Fitting a helical minibinder to a phage protein from Monoglobus pectinilyticus

This site on a phage protein from Monoglobus pectinilyticus poses a problem of mixed chemistry. Its strands and loops present nonpolar side chains among polar groups and exposed backbone. A binder must cover the former while satisfying the latter, or leaving them access to water. All structures and effects described here are computed by prediction and may differ from real binding.

Target sequence: MIDMTEFTRAVKRVAVQAVKETVPANAVFGTVVSTEPLQIDVGYEKPIYGELLILPSSFRKNTYTTTSGGNPSHTHTIEIDNSLKMGDKVALLKMQGGQRHIVLGVV

Starting binder: SLAEDIYLAAKLVLGRQLKKGRPLLAAPTALGIARLLAENEEFGLSKGMKKLIRKVLRIAKKREPDSEVIDEIEKQFEEVVAAVDDDD

Predicted structure:
């Protein structure tokens, strides 16, 4: 016989397996609503933008230079555009003070 | 704690990116998080975070074994780790 506490734990365990791992309390989820300038809507009165977004360098056009790529050896420049796009769903972490948010990545 | 929150959020994001078959998104994302943490003394690049990112990069390389981009990202990540370890 499963009591209510045991049942509640089982349901929570299944939900975690079906959707995702543990979500921290400071995590918020948003949608990109503008890319130039970057604005992310997380359900506040206004989107978060400008200095209030802390964006790791990975969310831009990045250039990688490699020294391997043939015989004889050649330098190659590879460009990967991981900039945020309209409609992207992103996870953010709300910083102390409640104004700035770190963009962690597209989910 | 803030460090635990960052770890869990990064694990969620990177895990989802890999689950969706996007190693060329996950690897740069992991490096960007590492650099952000290393450059901000308030956060720091924890032992657990290094382990997580190494795992992510290993999985990404496994899915794209010939990727020069992932190789370069692995190199740059270990450079970040080396710089942080000197400040211990």

The 88-residue binder lays helix 1 across target P24, F29, L93 and L104, while helix 4 meets target Y64, I78 and I80. Every edit is to the binder, and each mutant is made from and compared with the baseline, the best design so far.

(1) The change is L8A/L25F, and the predicted hold on the target is looser. In helix 1, A8 still rests on target P24 but offers less nonpolar surface than leucine. In helix 2, F25 only grazes the target, as L25 does. Either edit could be responsible, and neither is kept.

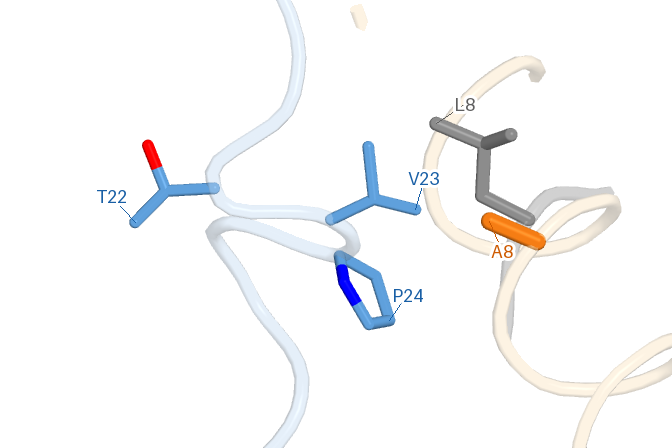
L8A beside target T22, V23 and P24, with the old side chain gray, the new one orange and target residues blue. Dashes in these pictures mark polar contacts in a single prediction; the description keeps to bonds found in a majority of the models.

(2) The binder is altered by R16Q/G32P, and its modelled grip loosens. No reliable pose emerges. Binder R16 has no stable contact to lose, whereas G32 skims target P56 and S58. Proline lacks the backbone NH needed for helical hydrogen bonding, so distortion of helix 2 is a plausible cause. The baseline stands.

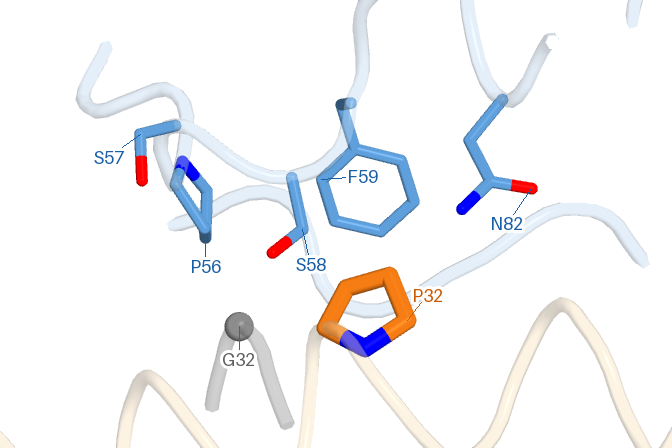
G32P near target P56, S58 and F59.

(3) L36I/E72S is expected to leave affinity about the same. In helix 2, I36 settles against target I54, P56 and I102, which leucine only brushes. In helix 4, S72 remains marginal to target Y64. The pose shifts, and the added packing brings no net gain, so the pair is not adopted.

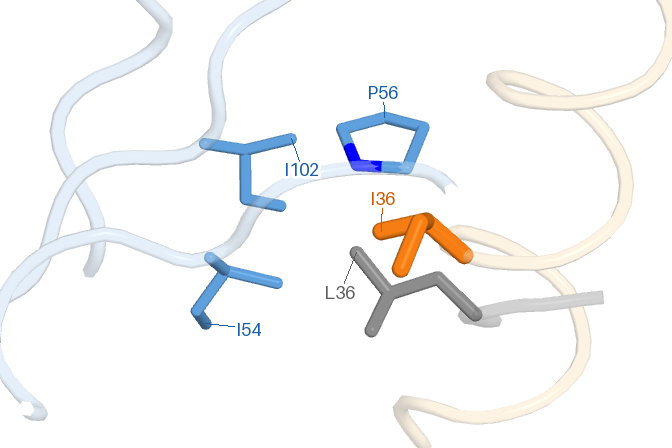
L36I with target I54, P56 and I102.

(4) Against the baseline, L2M/L12Y is predicted to make a better binder. Both edits lie in helix 1. Where L2 scarcely reaches target L93, the longer, flexible M2 lies against L93 and M95. Y12 keeps leucine's contact with target F29 and adds V23. Wider nonpolar coverage probably explains the gain, though the two shares cannot be separated. This mutant becomes the baseline.

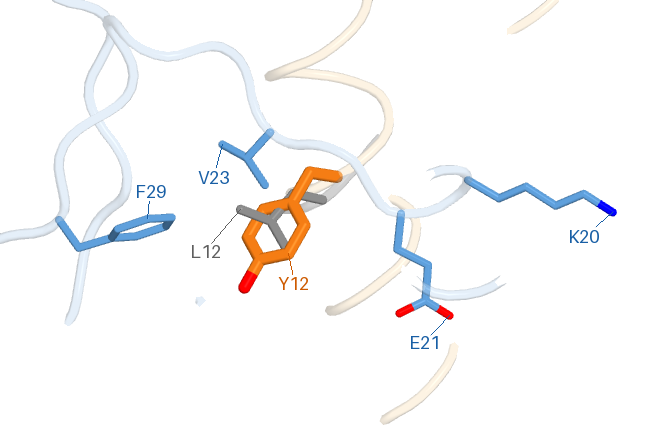
L12Y among target K20, E21, V23 and F29.

(5) After P28I/Q76L, the binder is predicted to hold on much more tightly. In helix 2, I28 retains proline's contact with target N82 and extends to I80. In helix 4, a glancing glutamine gives way to L76, which packs against the ring of target Y64. Both edits plausibly bury more hydrocarbon, and removing proline may also steady the helix. They are carried forward, although binder R35 now lies near the like charge of target R60.

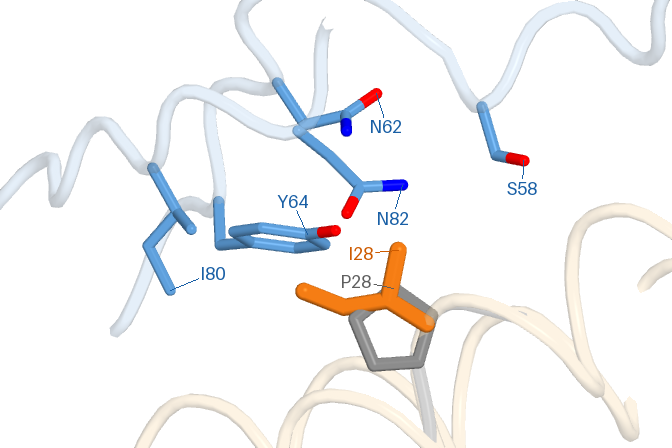
P28I beside target Y64, I80 and N82.

(6) With A9N/L25F, the computed hold is far looser, and the binder finds no dependable pose. The small A9 of helix 1 sits against target P24, where a larger, polar amide may be hard to bury. L25F has also appeared in a weakened mutant already, so the cause is ambiguous. Both edits are dropped.

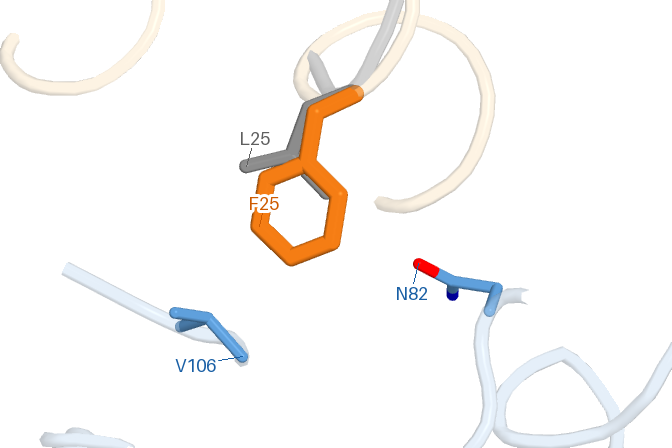
L25F near target N82 and V106, laid onto the earlier design's pose.

(7) Altering the binder by D5N/L24F greatly loosens its predicted grip. In helix 1, N5 preserves aspartate's packing on target P24, N26 and L93 and its hydrogen bond to N26. In helix 2, F24 loses leucine's contact with target I80. That loss is the visible defect, but removal of the charge at binder position 5 may matter too. The baseline is retained.

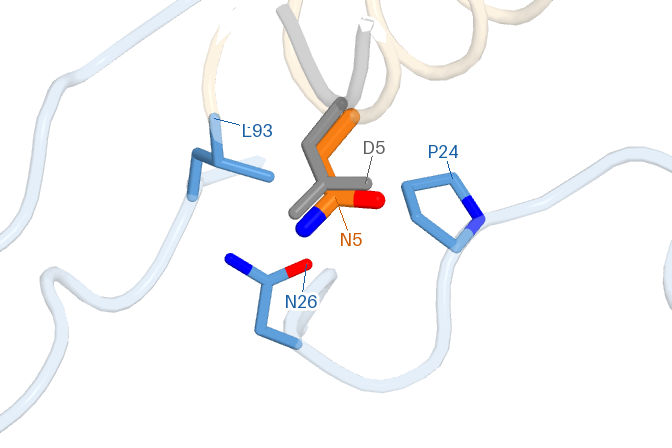
D5N with target P24, N26 and L93.

(8) The G32L/L36K mutation severely compromises predicted affinity, leaving no trustworthy pose. Both original helix 2 residues lightly touch target P56. Leucine may need room that glycine does not, while lysine brings a charge toward the nonpolar target I54 and I102. Neither is kept.

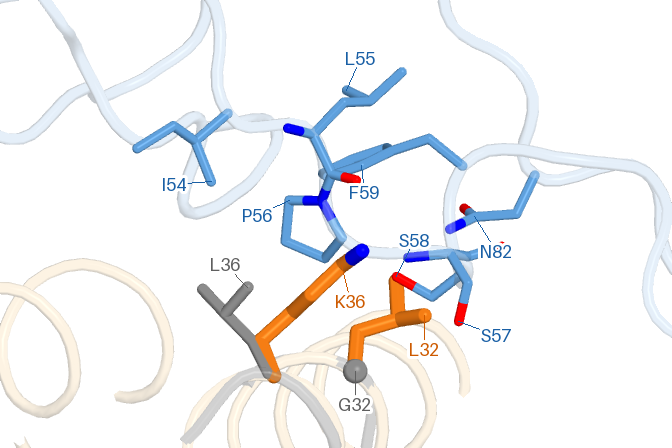
G32L/L36K near target I54, P56 and S58, laid onto the earlier design's pose.

(9) Relative to the baseline, D5T/V13A is expected to give a far poorer binder. No pose can be assigned with confidence. Threonine may be unable to reproduce the hydrogen bond from binder D5 to target N26, and alanine removes the methyl groups that V13 presents to target L104, G105 and V107. Helix 1 may thus lose two supports at once, and the mutant is discarded.

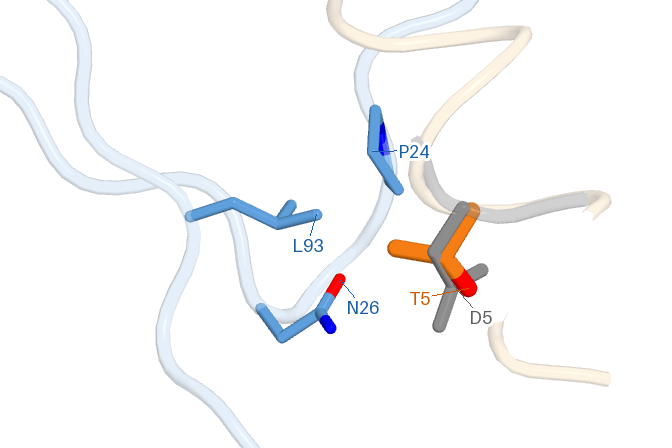
D5T near target P24, N26 and L93, laid onto the earlier design's pose.

(10) After L8M/E72T, the modelled binder holds about as tightly as the baseline. M8 adds target T22 to its contact with P24, and T72 trades target Y64 for I78. Binder I28, L31 and R35 now reach target Y64, but L24 leaves target I80 and E68 loses its hydrogen bond to target T66. Gains and losses appear to cancel, and the baseline stays.

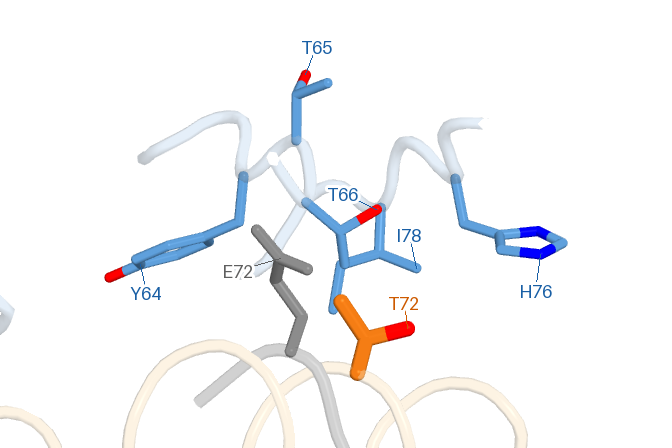
E72T among target Y64, T66 and I78.

(11) The change I28W/E72L makes the predicted hold much looser. W28 keeps target I80 and N82, adds S58 and Y64, and hydrogen-bonds to the S58 backbone. L72 adds target I78 to Y64. Binder L24 and E68 lose their links to target I80 and T66, but that also happens in mutant 10 without a net penalty. The contacts do not explain this outcome, and the pair is set aside.

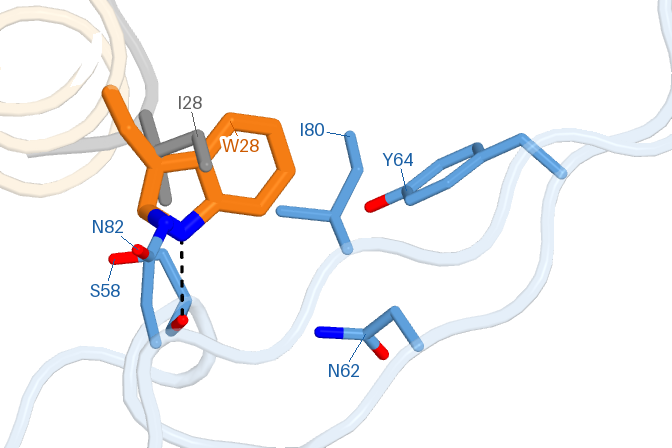
I28W beside target S58, Y64, I80 and N82.

(12) When the binder receives A9Y/K20F, its computed grip loosens sharply and no credible pose remains. Tyrosine may crowd the spot where A9 meets target P24. Farther along helix 1, phenylalanine cannot replace the side-chain donor of K20, which hydrogen-bonds to the target V107 backbone. Neither edit goes forward.

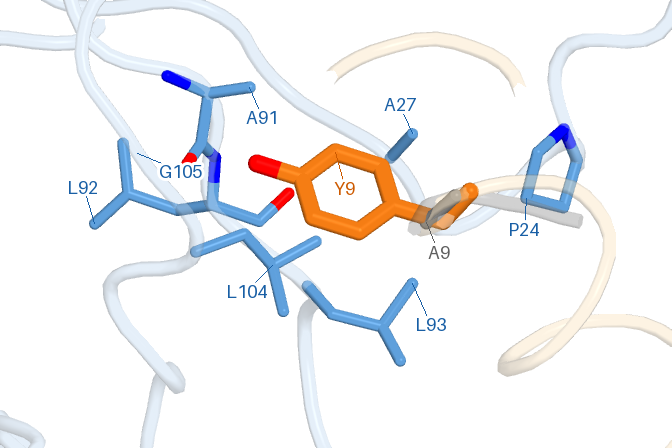
A9Y near target P24, A27, L93 and L104, laid onto the earlier design's pose.

(13) A9S/L36V is predicted to compromise affinity heavily. S9 loses target P24 and only skirts A27 and L104, while binder M2 and D5 lose target L93. V36 packs on target P56 and I102 where leucine makes slight contact. The losses cluster on helix 1, suggesting that even a small hydroxyl is unwelcome there, although valine is not cleared. The baseline is unchanged.

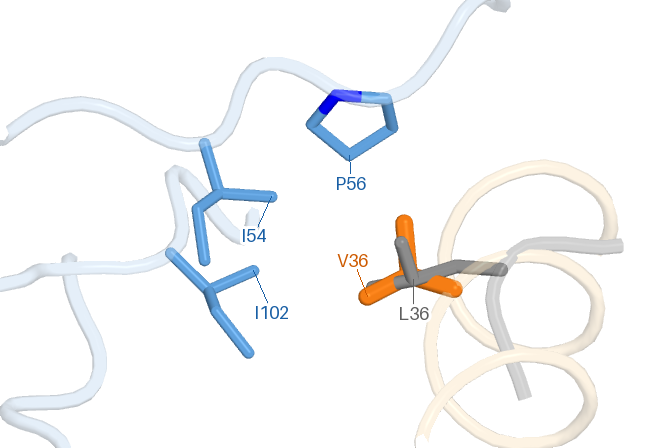
L36V with target I54, P56 and I102.

(14) Set against the baseline, A9F/V69A yields a far poorer binder in the prediction. F9 keeps target P24 and reaches A27, F29, A91, L92, L93 and L104, but binder V13 loses target L104. In helix 4, A69 nearly relinquishes valine's packing on target Y64, I78 and I80. The ring may displace helix 1 while the truncation weakens helix 4. Both edits are rejected.

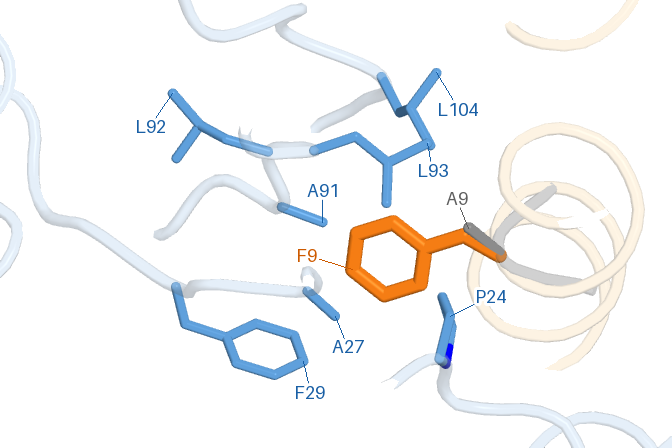
A9F among target P24, F29, L93 and L104, with the old binder laid onto the new pose.

(15) After M2G/L76V, the binder is expected to hold far more loosely, with no reliable pose. Glycine removes the side chain covering target L93 and M95, and the shorter valine may fall short of target Y64. Both positions figure in earlier gains, which supports a need for nonpolar reach without isolating either. The baseline stands.

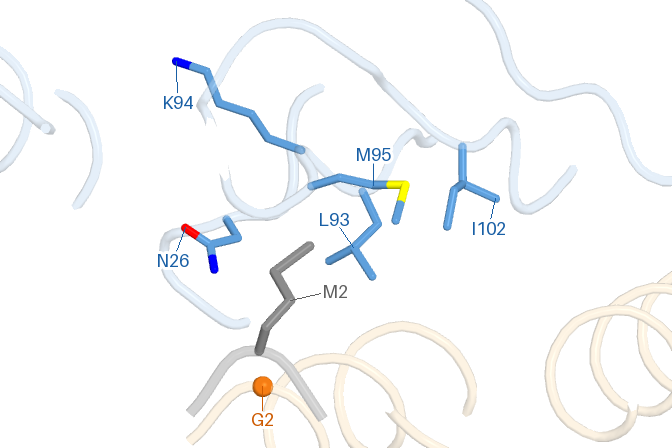
M2G near target L93, M95 and I102, laid onto the earlier design's pose.

(16) The change is I6L/R16Q, and the predicted hold is tighter. L6 rests on target L93 as isoleucine does, and Q16, like arginine, has no lasting contact. Binder M2 gains target Q96, while D5 loses target L93. These contacts explain little, though leucine's greater helix propensity may help. The result also points to G32P as the likelier liability in mutant 2. Both edits are kept.

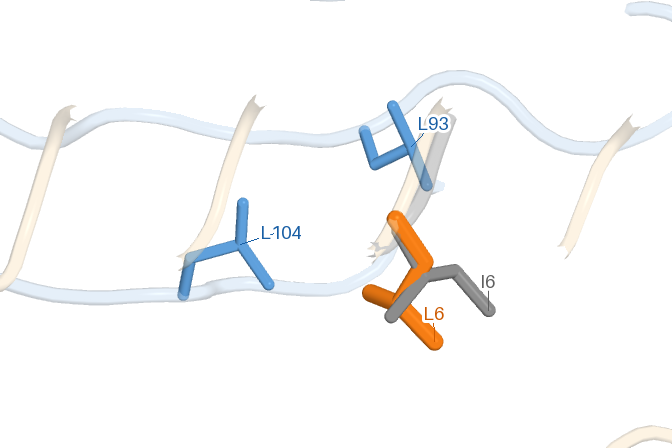
I6L beside target L93 and L104.

Mutant 16 is the best design overall. It carries L2M/I6L/L12Y/R16Q/P28I/Q76L, has a confidently modelled interface, and is predicted to bind far better than the starting design.

Final binder: SMAEDLYLAAKYVLGQQLKKGRPLLAAITALGIARLLAENEEFGLSKGMKKLIRKVLRIAKKREPDSEVIDEIEKLFEEVVAAVDDDD

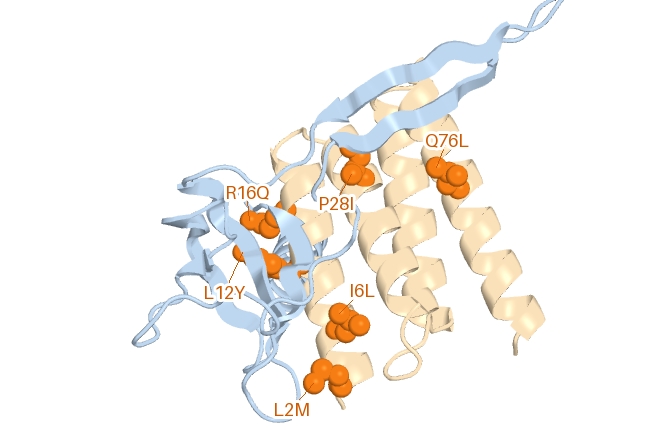
The final complex, with the target pale blue, the binder pale orange and side chains that differ from the start as orange spheres.

The predictions favor fitted nonpolar side chains on two main patches. On helix 1, these are M2 and L6 over target L93, L8 and a small A9 against target P24, an aromatic Y12 by target V23 and F29, and V13 on target L104 and V107. On helices 2 and 4, aliphatic L24, I28, V69, I73 and L76 together cover target Y64 and I80. Binder L36 and F43 add nonpolar contact around target P56 and I102. Hydrogen bonds join binder D5, Q17 and E68 to target N26, the V106 backbone and T66, respectively.

Since the edits come in pairs, the cautions are inferences. The predictions disfavor polar or bulky replacements for binder A9, replacing G32, a positive charge at position 36, aromatic rings at 24, 25 or 28, and shortening the side chains at 2, 13, 69 or 76. On this target, extra contacts alone do not ensure tighter predicted binding.